# Reviewing a minibinder for the biotinyl-binding domain of acetyl-CoA carboxylase 1

This site asks a binder to cover exposed methionine, valine and proline side chains while also accommodating backbone amides and a polar, charged N-terminal segment. Burying the nonpolar surface is favorable, but each polar group that loses water needs a new partner. The target is the biotinyl-binding domain of human acetyl-CoA carboxylase 1.

Target sequence: FEKENDPSVMRSPSAGKLIQYIVEDGGHVFAGQCYAEIEVMKMVMTLTAVESGCIHYVKRPGAALDPGCVLAKMQ

Starting binder, 89 residues: SIRYLERQIEAYEEMIEFYKDLLKEAKDEGSDFEELLAKQRKFIRENPKATPIPKEPDDKAEMIPEIKELIKFGREMLRYYRDRLRQLQ

Modelled complex:
């Protein structure tokens, strides 16, 4: 089980749909940088990185999202 | 991180407070729709990373239920981030 408060794990805070990633898989992000857009209640919301590092995605654009589901891991 | 979670909590507290005030104004029969829409646009422009971007309503009748849904979403987000913060303490 991945720990709920692991800062290296990027999660969706809400149910919705993954629209797109802003940073390429394996690319570097800074803490607070936008890395993804999700659709929530027909609205667009951007997600920001919890910490700096190289981001590795585990879901593809178009995927349905549940609250707390993992989108990416940092290295 | 605690700092990240605190920033998220602050952002959604501000969003909820803003939309609660906007809702009160929108329900006032004397309020001007274009002024309300301008306030919403300004808030979104100044807080681009904190909140969902809604479709613009055509009048106050459409705006009111949309604001109620945004307040509900903000409360759900606060519950999520506050639970995450509590787990670190």

Every structure and binding effect described here is a computational prediction, not a measurement. Each variant is made from, and compared with, the best design so far, called the incumbent.

Initially, the binder's helix 3 runs across target Met43, Met41, Pro13 and Asn5. A binder loop pairs with the backbone of target Val44, and helix 1 reaches target Val50.

## 1. Y81F and Q87V

As a result of Y81F and Q87V, a large amount of predicted affinity is lost. In the incumbent, binder Tyr81 rests against target Pro13, and binder Gln87 hydrogen-bonds to target Glu4 and Asn5. Both mutations remove polar groups from helix 3, and valine's side chain cannot replace those bonds. The variant has no reliable modelled placement, and neither mutation can be blamed alone.

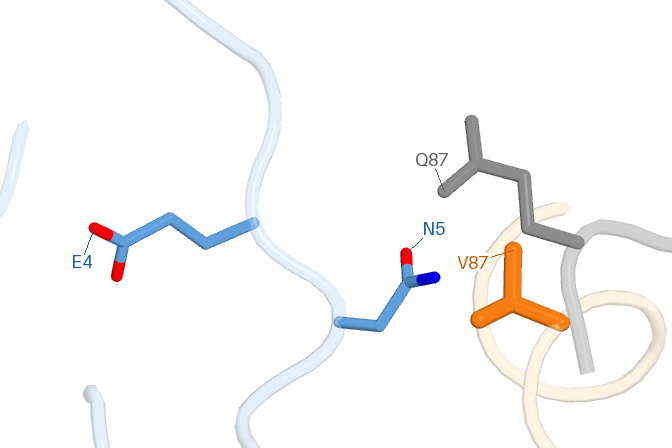
Q87V beside target Glu4 and Asn5, with the old side chain gray, the new one orange and target residues blue. Throughout, dashed lines are the polar contacts of just the one model drawn; the description keeps to bonds found in a majority of the models.

## 2. R84Q

When R84Q is introduced, the modelled complex is probably weaker. Binder Arg84, on helix 3, hydrogen-bonds to target Asn5 but lies near the like charge of target Arg11. Glutamine removes that repulsion and bonds to the backbone of target Glu4 instead. Binder Gln87 also trades its side-chain bond to Asn5 for a backbone one. The charge relief may not repay these changes.

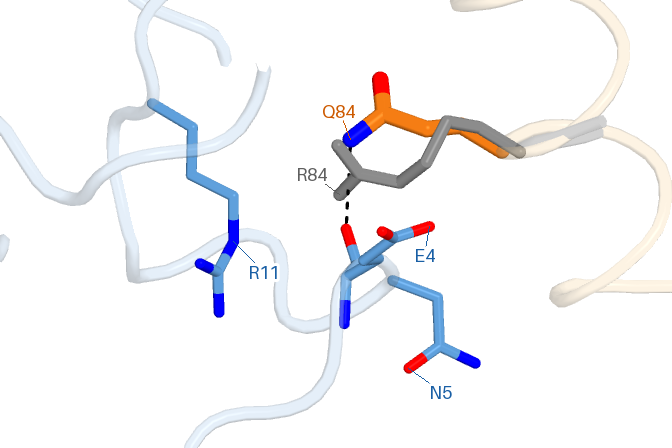
R84Q with target Glu4, Asn5 and Arg11.

## 3. Y4V

Against the target, the Y4V variant is predicted to perform on par with the incumbent. On helix 1, binder Tyr4 lies against target Val50, whereas the smaller valine meets target Ala31 and Gly32. The binder shifts, bringing its Ser1 and Leu5 to Val50 while giving up some contact with target Met43 and Asn5. Gains and losses appear to cancel, and Tyr4 stays.

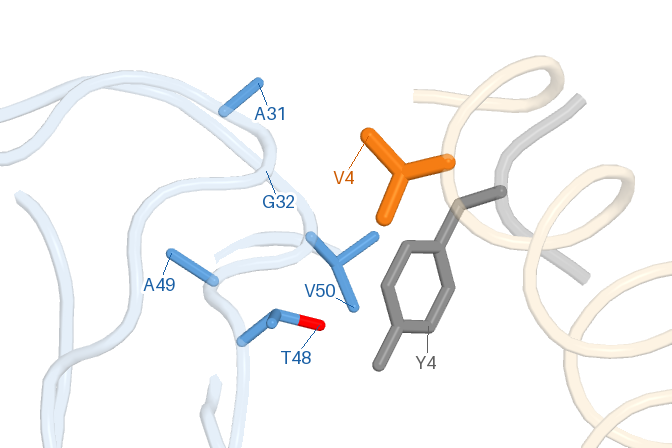
Y4V with target Ala31, Gly32 and Thr48 through Val50.

## 4. Y4L

The computed result for Y4L is weaker binding. Leucine keeps a nonpolar side chain where binder Tyr4 meets target Val50, yet no dependable arrangement of the complex emerges. Since valine is tolerated, losing the aromatic ring cannot be the whole explanation. The starting design remains the incumbent.

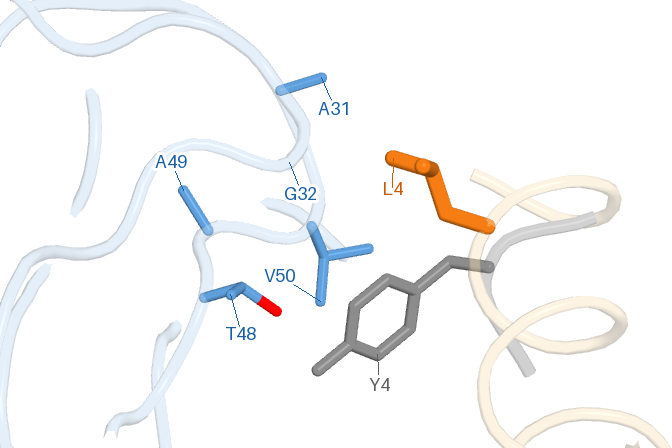
Y4L with target Ala31, Gly32 and Thr48 through Val50.

## 5. L5Y and E10S

What L5Y and E10S produce is tighter predicted binding, and both carry forward. Neither helix 1 position has a steady target contact beforehand. Afterward, binder Tyr5 only grazes target Val50, and Ser10 still has no partner. However, binder Tyr4 now packs against and hydrogen-bonds to target Thr48, and the backbone of binder Gln87 bonds to target Asn5. The pair may act indirectly, by seating the binder better.

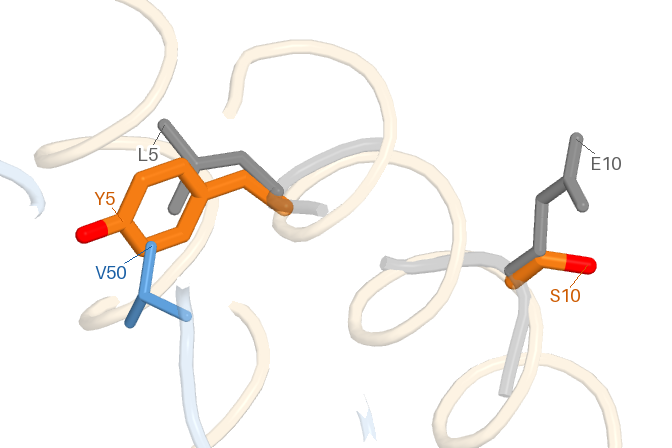
L5Y and E10S with target Val50.

## 6. E76N and Y80W

With E76N and Y80W, predicted affinity is essentially neither gained nor lost. On helix 3, position 76 has no lasting target contact either way, and tryptophan covers target Pro13 as tyrosine does. Binder Tyr5 gains a hydrogen bond to target Asn5, but packing is lost between binder Tyr81 and Pro13, and between binder Tyr4 and target Thr48. The exchange looks even, and neither mutation is kept.

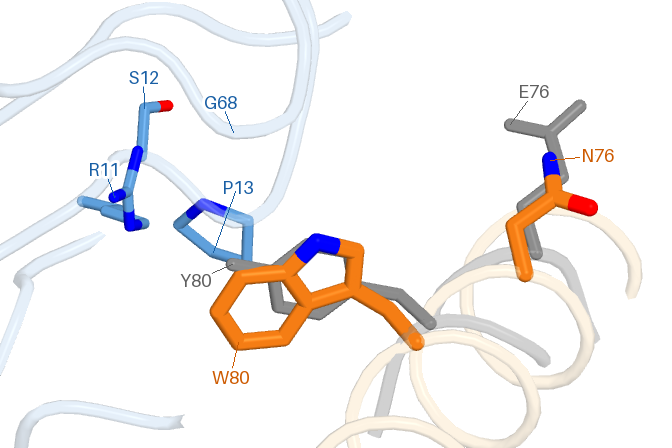
Y80W and E76N with target Arg11, Ser12, Pro13 and Gly68.

## 7. Q8M and Y80W

When Q8M and Y80W are introduced, the modelled complex is tighter, and this variant becomes the incumbent. Binder position 8, on helix 1, only brushes target Thr48 before and after, while position 80 stays on target Pro13. The gains center on target Asn5, which bonds to binder Tyr5 and the Arg84 backbone while releasing the Gln87 backbone. Since Y80W brings no gain alongside E76N, its partner mutation seems to matter, but Q8M is not tested alone.

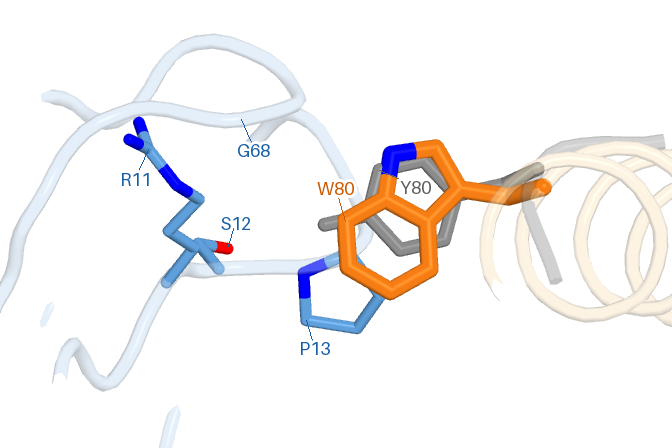
Y80W with target Arg11, Ser12, Pro13 and Gly68.

## 8. R84N

The R84N variant is predicted to perform worse than the incumbent. Binder Arg84 uses its side chain to hydrogen-bond with target Asn5 and the backbone of target Glu4. Asparagine retains the packing and backbone bond to Asn5 but loses both side-chain bonds, plausibly because it is too short. Again, removing the charge near target Arg11 brings no net benefit.

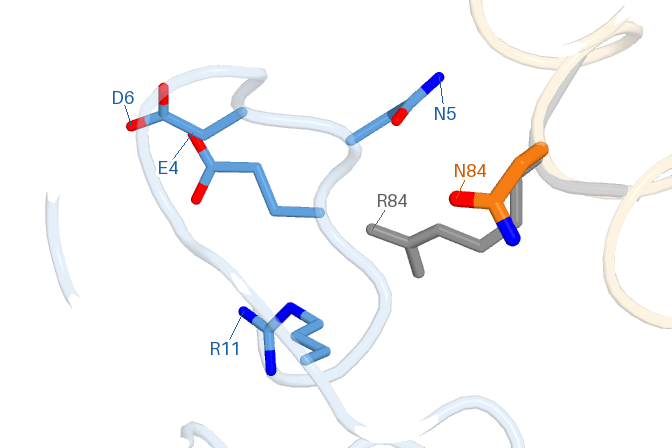
R84N with target Glu4, Asn5, Asp6 and Arg11.

## 9. F73I

For F73I, the computation gives tighter binding, and the mutation is adopted. Binder Phe73, on helix 3, contacts target Val40, Met41 and Met45; isoleucine keeps the first two. Binder Met77 takes up Met45, binder Lys72 reaches Met41, and the backbone of binder Lys49 bonds to target Thr46. With these neighbors, a smaller hydrophobic side chain may let the surrounding surface settle closer.

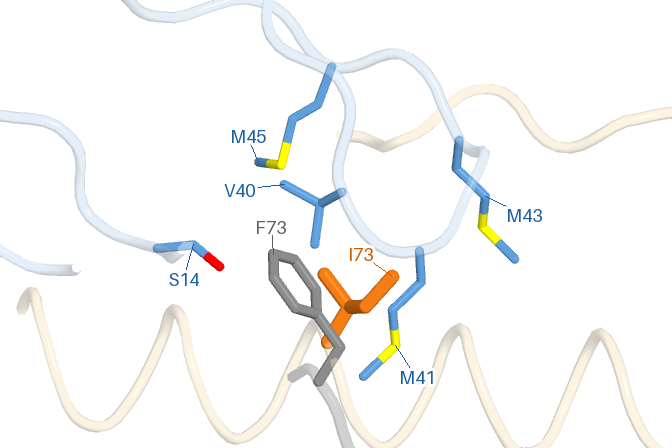
F73I with target Ser14, Val40, Met41, Met43 and Met45.

## 10. R84H

What R84H produces is weaker predicted binding. Histidine keeps the bond to the backbone of target Glu4 and leans against that residue, but abandons all of arginine's contacts with target Asn5. Binder Tyr5 loses its bond to Asn5 too. A compact ring apparently cannot match arginine's reach and multiple hydrogen-bond donors, and binder Arg84 stays.

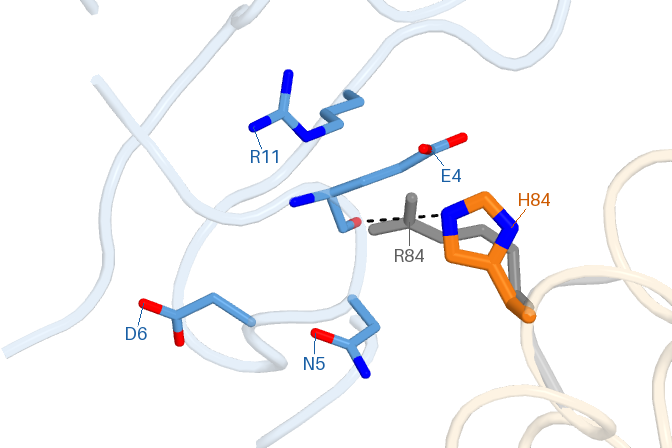
R84H with target Glu4, Asn5, Asp6 and Arg11.

## 11. E69M, K72E and M77L

As a result of E69M, K72E and M77L, predicted affinity is gained, and all three helix 3 mutations are kept. Binder Glu69 hardly reaches target Met41 and Met43, whereas methionine nestles against both. Binder Glu72 gives up lysine's contact with Met41, and Leu77 preserves the contacts with target Pro13 and Met45. Binder Tyr81 also gains packing against Pro13. Replacing a carboxylate with a nonpolar chain beside the methionines is a plausible contributor, though no variant isolates it.

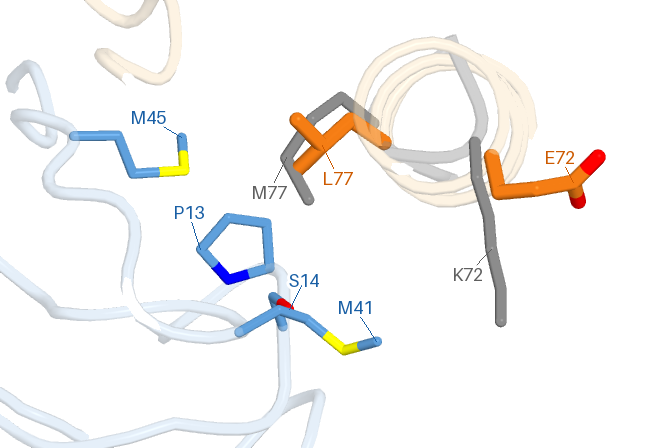
M77L and K72E with target Pro13, Ser14, Met41 and Met45.

## 12. M69F, W80T and Y81M

When M69F, W80T and Y81M are introduced, the predicted complex is far weaker, and the variant is dropped. In the incumbent, binder Met69 fits against target Met41 and Met43, Trp80 covers target Arg11 and Pro13, and Tyr81 also meets Pro13. The mutations put a rigid ring at the first site and remove both rings from the second. Either could hurt, but without a trustworthy model of the complex the cause remains open.

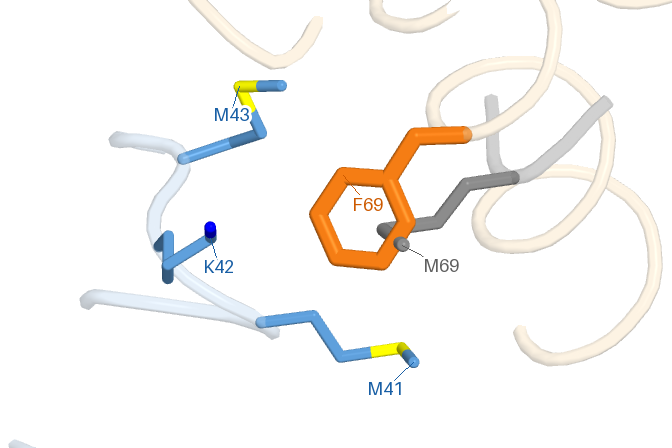
M69F with target Met41, Lys42 and Met43.

## 13. I73F

The I73F variant is predicted to outperform the incumbent and replaces it. Binder Ile73 contacts target Val40 and Met41; the restored phenylalanine adds target Ser14, Met43 and Met45, while binder Pro52 leaves Met45. The ring now covers more of the target than it does in the starting design. The reversal of variant 9 suggests that the intervening mutations at binder positions 69, 72 and 77 change which side chain fits here.

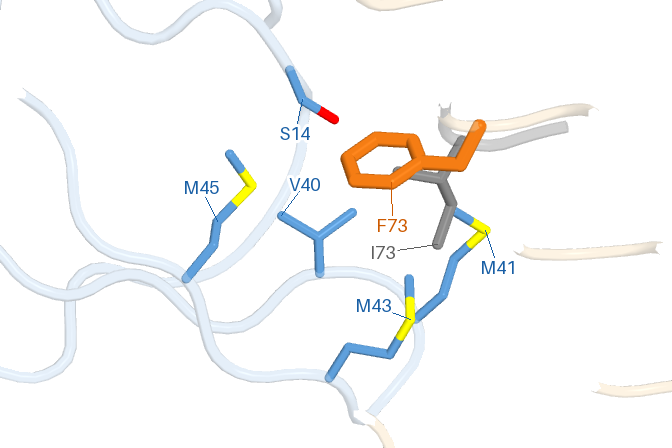
I73F with target Ser14, Val40, Met41, Met43 and Met45.

## 14. I53V

For I53V, computed binding is essentially unaltered, and Ile53 stays. Either residue in this binder loop makes the same backbone-to-backbone hydrogen bond with target Val44, which probably explains the tolerance. New packing between binder Pro52 and target Met45 brings no clear advantage.

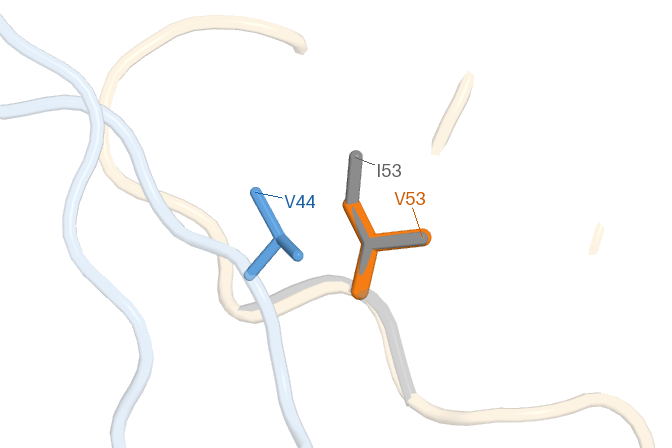
I53V with target Val44.

## What the target wants from a binder

The best design is variant 13, predicted to bind far better than the start, with a confidently modelled interface. It carries L5Y, Q8M, E10S, E69M, K72E, M77L and Y80W.

Final sequence: SIRYYERMISAYEEMIEFYKDLLKEAKDEGSDFEELLAKQRKFIRENPKATPIPKEPDDKAEMIPEIKMLIEFGRELLRWYRDRLRQLQ

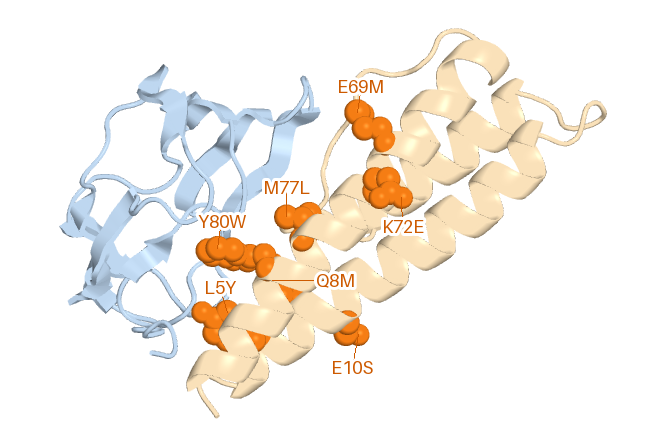
The final complex, with the target pale blue, the binder pale orange and side chains that differ from the start as orange spheres.

The predictions favor a continuous nonpolar face on helix 3. Binder Met69, Leu70, Phe73 and Leu77 together cover target Val40, Met41, Met43 and Met45, with the preferred size at position 73 depending on its neighbors. The aromatic rings of binder Trp80 and Tyr81 extend that face over target Pro13.

At the polar edge, they favor long hydrogen-bond donors, with binder Arg84 and Tyr5 engaging target Asn5. Binder Tyr4 combines ring packing and hydrogen bonding around target Thr48 through Val50. In the loop, binder Ala50 and Ile53 offer their backbones to target Thr46 and Val44.

The predictions argue against leucine at binder position 4 and against shorter polar replacements for Arg84, despite its closeness to target Arg11. They most strongly disfavor Y81F with Q87V, and M69F with W80T and Y81M. Both sets remove binder Tyr81, so keeping it is prudent, although its individual contribution is untested.